The target is CcmA, an integral membrane protein from Saprospira, possibly just one domain of it: MFSNKNKERAARTAAVSHNSLVRDAIVKGNVQSVIDIRVDGRIEGDLRCKAKVVLGQTAVIKGNIHCQNAIIEGKVLGNVYCQQLLDVRKSAKIQGDLETTKLAVEDGAQMNGACKMNLQHGPQSKK

The starting binder is a nanobody, numbered sequentially like the target: DVQLQASGGGSVQAGGSLRLSCVASQNIASIVWLGWYRQVPGSQRERVALIFFDDTYYAGSVEGRFTISRDNAKNSIYLQMNNLKPEDSAVYYCRAADRNKYWGQGTQVTVSS

Here is the predicted structure of the unmutated complex.
Amino acid sequence: MFSNKNKERAARTAAVSHNSLVRDAIVKGNVQSVIDIRVDGRIEGDLRCKAKVVLGQTAVIKGNIHCQNAIIEGKVLGNVYCQQLLDVRKSAKIQGDLETTKLAVEDGAQMNGACKMNLQHGPQSKK
Amino acid sequence: DVQLQASGGGSVQAGGSLRLSCVASQNIASIVWLGWYRQVPGSQRERVALIFFDDTYYAGSVEGRFTISRDNAKNSIYLQMNNLKPEDSAVYYCRAADRNKYWGQGTQVTVSS
């Protein structure tokens, strides 16, 4: 059973240690990660991350994304399901629907689809 | 591809309880996003509860009153709703996010004061 402080420290550890799909890598299939992941390559399938997803400017996702938080600078052809914060940067191109608690959109970003904003927060604190 | 059937709705007086069930047509053990949503006519669907990986999340309006759970052996998701209020009246839906092509049918919950 984890406290909020333990989750915070695990998140900081995940930020130092993360999975990476470099530029020019191509995955045809689903990718699942329980720690942060940075993608600069191409995924043709779903990306399921318990933590933070960072899509660099060269990233292409043809499929759906499930994540805790996301920073998107690349292209997504599919839906994005983000539990907490979805941060869409100026170079991003998203064709699909978005579901998130908080949405930040930088000037220049392109998004085509419906957006559903949910007022939900992280897991309940355990005592 | 995955079909979800919600049931267990009905009419109840304020303060009462209901337990909603959602049975999936396929194995749900590998599904990382399972949620209960509700909708009143004229409004967008609202997510009231979510299982994401091994964590649960609730809308503020139902926190402490609703509990989401899953039973992978029965391919089922549940929503226990306690201390119901008239504002909880809605059609309730369950979703395995990217595994449902359409929302499917919901189950009506009506809470009278």

Every structure and binding effect we discuss is predicted by computation, not measured.

## Position 52

The F52S mutant shows greatly reduced predicted binding to the target. In the starting design, this CDR2 phenylalanine rests against the target's Lys50, His66, Cys67, Gln68 and Gln83. With serine, the binder cannot be placed reliably, which suggests that this patch needs a broad hydrophobic side chain.

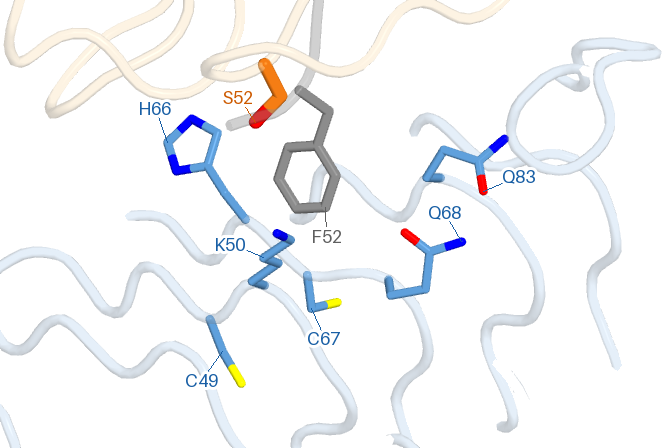
F52S overlaid on the earlier pose near Lys50, His66 and Gln83, with the old side chain gray, the new one orange and target residues blue. Only one of the repeated predictions is pictured each time, with dashes for its possible hydrogen bonds; the text goes by what most predictions agree on, which may be fewer bonds.

## Position 98

We build D98G from the starting design, and it is predicted to be the stronger binder. The CDR3 aspartate touched the target's His66 but sat near its Asp46, so glycine probably relieves a repulsion. The backbone now hydrogen-bonds to target Asn79 and Tyr81, and binder Asp55 gains a salt bridge to target Lys50. We keep D98G.

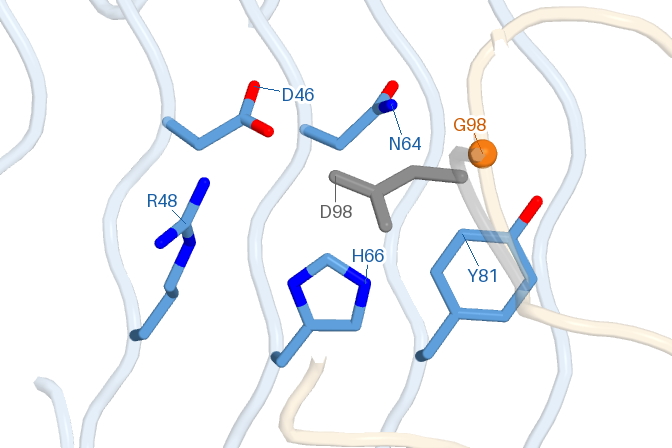
D98G with target Asp46, His66 and Tyr81.

## Positions 53 and 97

Next, F53V with A97K: probably far looser than the best design so far. Binder Phe53 covered the target's Gln32 and Arg48 through Lys50, while Ala97 met His66 and Tyr81. No dependable pose emerges. Losing the ring or introducing a long, charged side chain could be responsible.

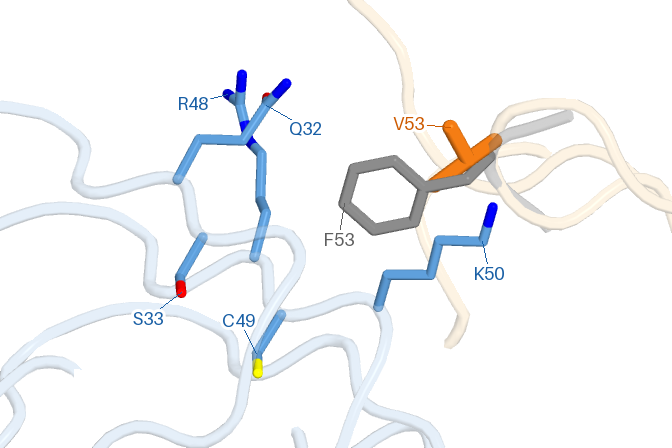
F53V overlaid on the earlier pose near target Gln32, Arg48 and Lys50.

## Positions 33 and 56

What W33N with T56Y produces is much weaker predicted binding. In CDR1, Trp33 lay against the target's His66 and Tyr81 through Gln83; asparagine only grazes that surface. Binder Tyr56 brushes the target's tail, where threonine had no lasting contact, and framework Tyr37 loses its hydrogen bond to target Glu99. We cannot assign the loss to either replacement.

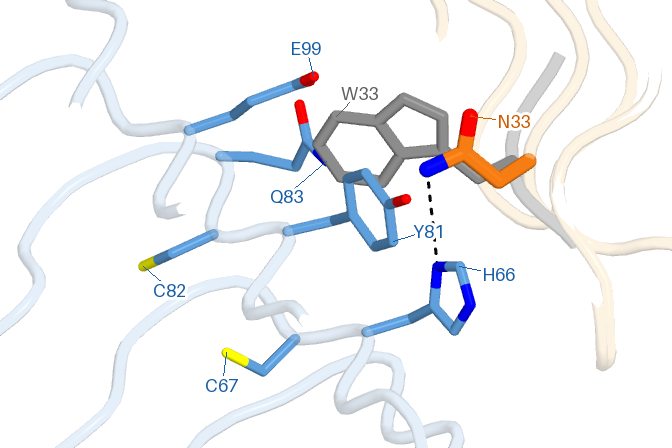
W33N with target His66, Tyr81 and Gln83.

## Positions 56 and 58

Following T56Y with Y58T, predicted affinity increases over the best design so far. These CDR2 positions had little contact before. Now Tyr56 and Thr58 form backbone-to-backbone hydrogen bonds with target Gln124 and Gly122, respectively, and both lean on Gln124. The pair seems to align the binder with the target's tail, and we carry both forward.

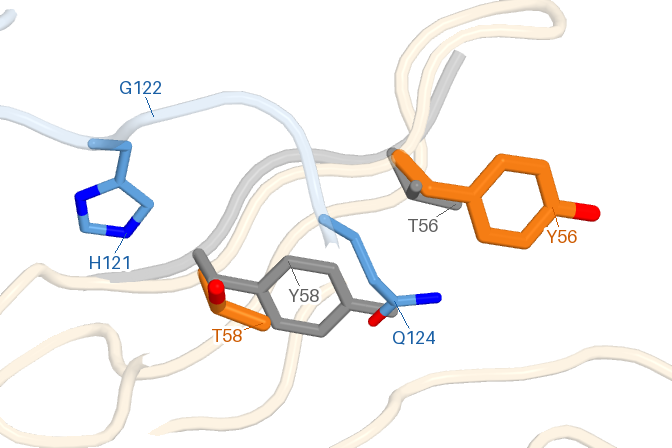
Y58T and T56Y with target His121, Gly122 and Gln124.

## Positions 33 and 97

The mutant combining W33N and A97V shows improved predicted binding. Binder Asn33 again makes only glancing contact, but Val97 sets its hydrophobic branches against the target's His66 and Tyr81 rings. Binder Glu46 gains contact with target Leu119, and binder Arg47 and Leu50 with Gln83. We keep both replacements, so losing the tryptophan is tolerable in this setting, though neither gets sole credit.

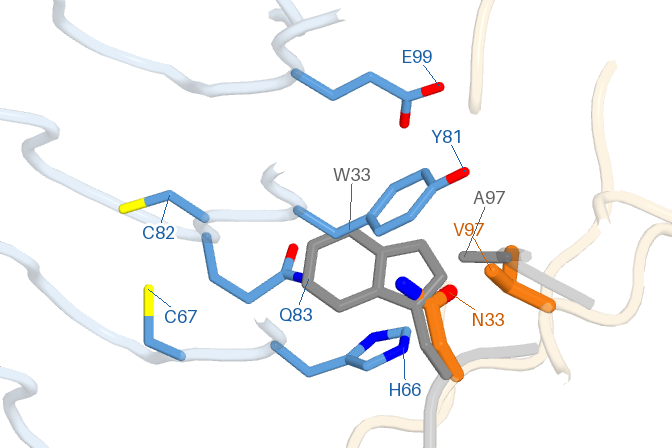
W33N and A97V with target His66, Tyr81 and Gln83.

## Positions 54 and 56

Built from this new best design, D54P with Y56F is predicted to be by far the weaker binder. Its pose is too uncertain to read. Binder Asp54 formed a salt bridge with target Lys50, and Tyr56 held Gln124. Proline removes the charge and constrains the loop, a plausible cause, but the missing tyrosine hydroxyl may matter too.

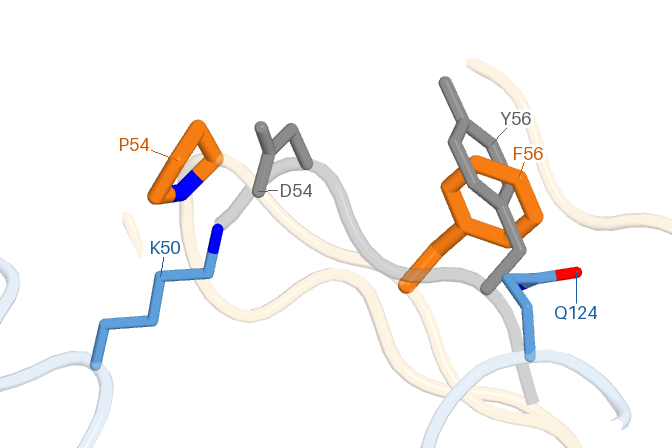
Y56F and D54P with target Lys50 and Gln124.

## Positions 57 and 58

Now Y57N with T58Y: probably much looser than the best design so far. Binder Tyr57 lay along the target's His121, Gly122 and Pro123; asparagine touches His121 and Gln124 instead. Binder Tyr58 keeps the backbone bond to Gly122 but loses Gln124. The fit along the tail appears to suffer.

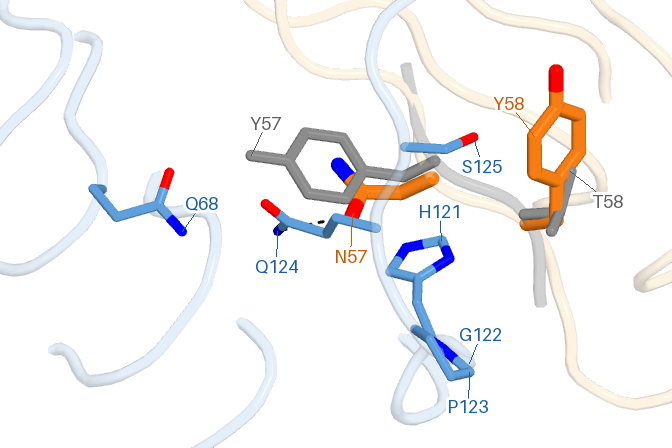
Y57N and T58Y with target His121 through Gln124.

## Positions 55 and 95

D55L with R95M produces far weaker predicted binding. Two salt bridges go: binder Asp55 to target Lys50, and binder Arg95 to target Glu99. Leucine still touches Lys50, methionine finds no stable partner, and the pose shifts. Hydrophobic side chains seem poor substitutes opposite these charges.

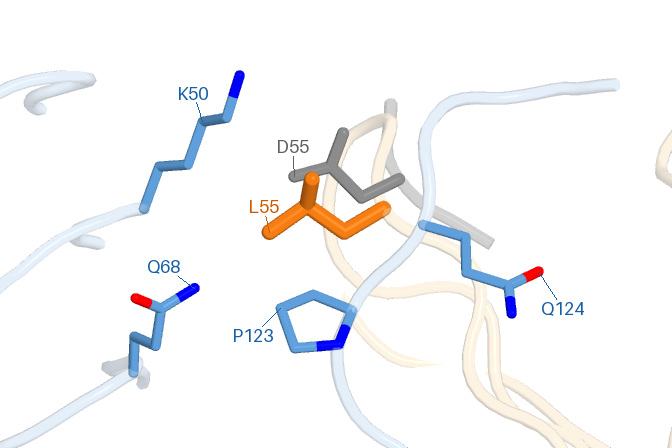
D55L with target Lys50 and Pro123.

## Positions 56 and 97

After Y56V with V97I, predicted affinity falls below that of the best design so far. Binder Ile97 touches target His66 and Tyr81 just as valine did, whereas Val56 loses the tyrosine's hold on Gln124. That makes position 56 the likelier cause, though it is not isolated.

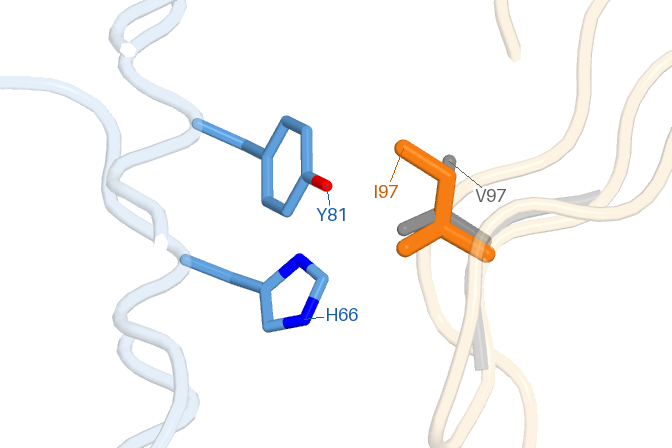
V97I with target His66 and Tyr81.

## Position 57

The Y57W mutant shows sharply reduced predicted binding. Of the tyrosine's three target partners, tryptophan keeps His121 and loses Gly122 and Pro123. Binder Arg47 also loses its hydrogen bonds to His121. Being aromatic is apparently not enough; the larger ring may fit this stretch poorly.

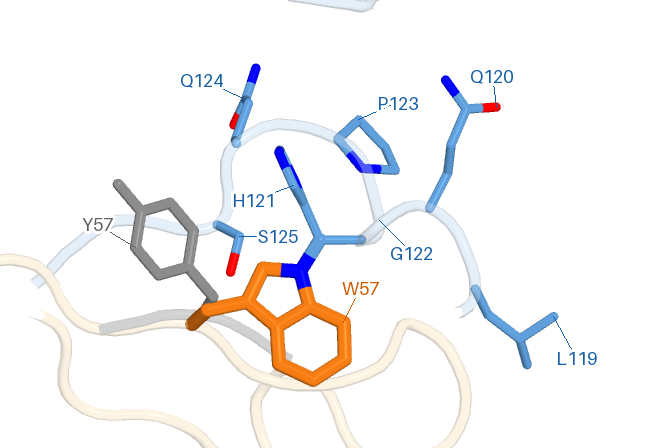
Y57W with target His121, Gly122 and Pro123.

## Positions 58 and 101

We add T58Y and K101V to the best design so far and get a much weaker predicted binder. Binder Tyr58 merely skims the tail, without threonine's backbone bond to target Gly122. In CDR3, Lys101 rested on target Tyr81 and paired with Glu99; valine is uncharged and hardly reaches the ring. Both losses may contribute.

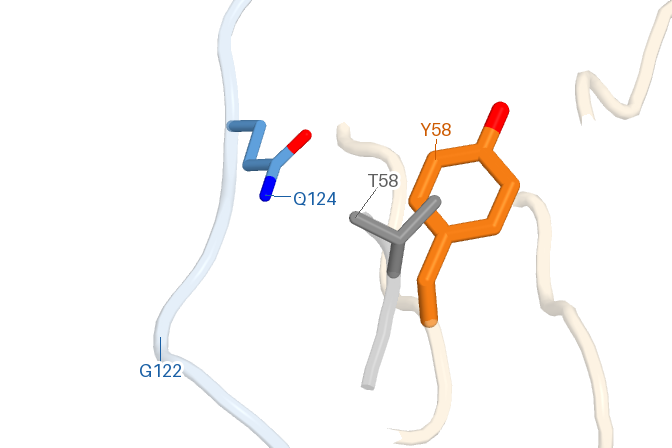
T58Y with target Gly122 and Gln124.

## Positions 56 and 58 again

Consider Y56T with T58Y: probably far looser than the best design so far. This restores the starting residues, and the binder's backbone bonds from these positions to target Gly122 and Gln124 both vanish. Binder Arg47 also lets go of target His121, suggesting that these tail contacts support one another.

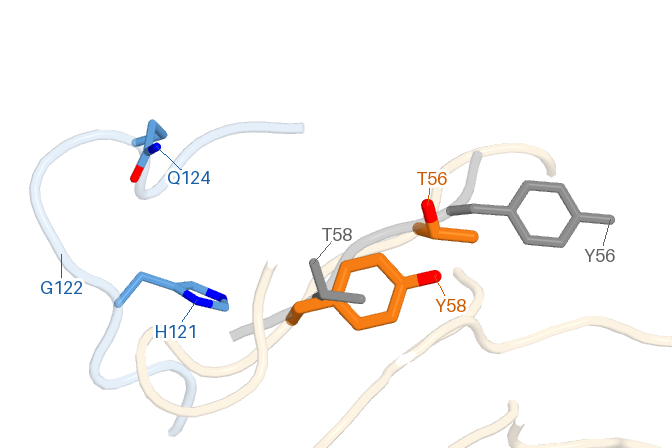
T58Y and Y56T with target His121, Gly122 and Gln124.

## Position 58

What T58Y alone produces is weaker predicted binding. The binder's backbone now bonds to target Gln120 and His121 instead of Gly122, and binder Arg47 loses its bonds to His121. The bulkier residue may shift the pairing. The drop is smaller than in the double mutants containing T58Y, so their other replacements probably add to the cost.

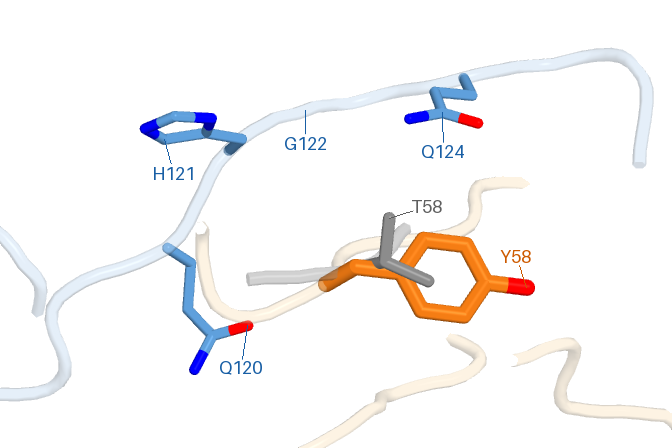
T58Y with target Gln120, His121, Gly122 and Gln124.

## Positions 32 and 98

With V32L and G98V, predicted affinity falls steeply relative to the best design so far. Binder Val32 touched target Arg48 and His66; leucine keeps only Arg48. Position 98 makes faint contact before and after. These small contact changes hardly explain so large a drop.

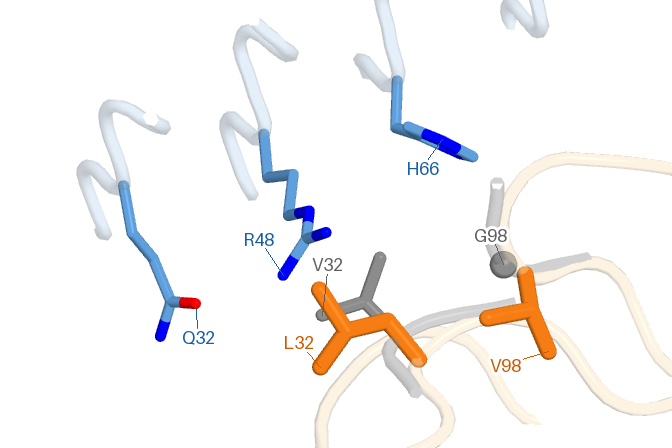
V32L and G98V with target Gln32, Arg48 and His66.

## Positions 32 and 99

The V32N and R99L mutant shows greatly reduced predicted binding, despite new bonds from binder Tyr37 and Arg47 to target Glu99. Binder Leu99 keeps the arginine's backbone bond to target Asn64, while polar Asn32 loses His66 and scarcely meets Arg48. This points toward position 32, although losing the arginine's charge could also count.

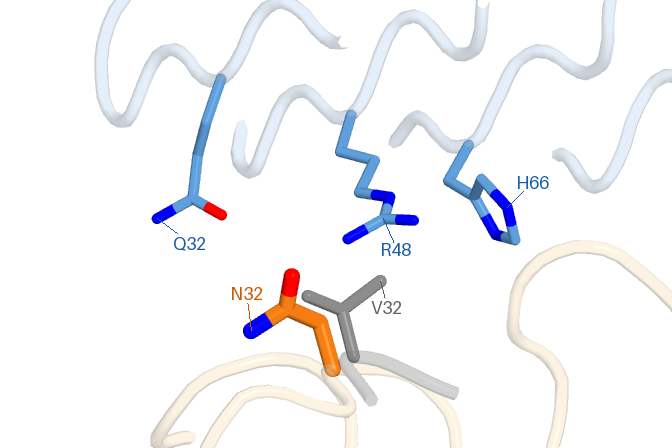
V32N with target Gln32, Arg48 and His66.

## Positions 56 and 101

Built from the best design so far, Y56T with K101V is predicted to bind far more weakly. Binder Thr56 gives up the tyrosine's backbone bond and contact with target Gln124. Binder Val101 still touches target Tyr81 but cannot form the salt bridge to Glu99. Either loss could matter.

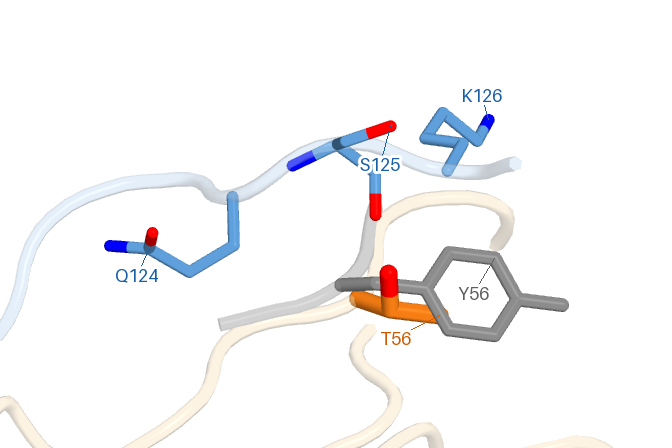
Y56T with target Gln124, Ser125 and Lys126.

## What the target asks for

The best design overall carries W33N, T56Y, Y58T, A97V and D98G. It has a confidently modelled interface and is predicted to bind far better than the start.

Its sequence is: DVQLQASGGGSVQAGGSLRLSCVASQNIASIVNLGWYRQVPGSQRERVALIFFDDYYTAGSVEGRFTISRDNAKNSIYLQMNNLKPEDSAVYYCRAVGRNKYWGQGTQVTVSS

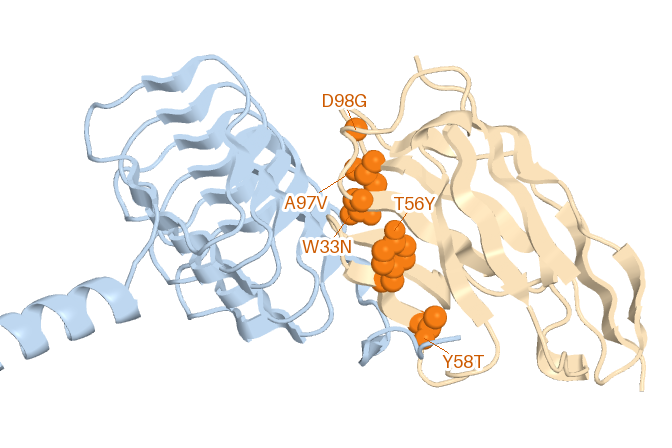
The whole final complex, with the target pale blue, the binder pale orange and side chains that differ from the start as orange spheres.

On the target's strands, the predictions favor hydrophobic cover: binder Phe52 and Phe53 over the patch around Arg48, Lys50 and His66, with compact valines at 32 and 97. Along the target's tail, from His121 to Gln124, they favor binder Tyr56, Tyr57 and Thr58, supported by framework Arg47. They also favor matched charges: binder Asp54 and Asp55 facing target Lys50, and binder Arg95 and Lys101 facing target Glu99.

The single replacements argue against serine at binder position 52, tryptophan at 57, tyrosine at 58, and an acid at 98, where glycine does better. More tentatively, since the evidence comes from paired replacements, the predictions favor keeping the rings at 53 and 56 and leaving the salt bridges intact.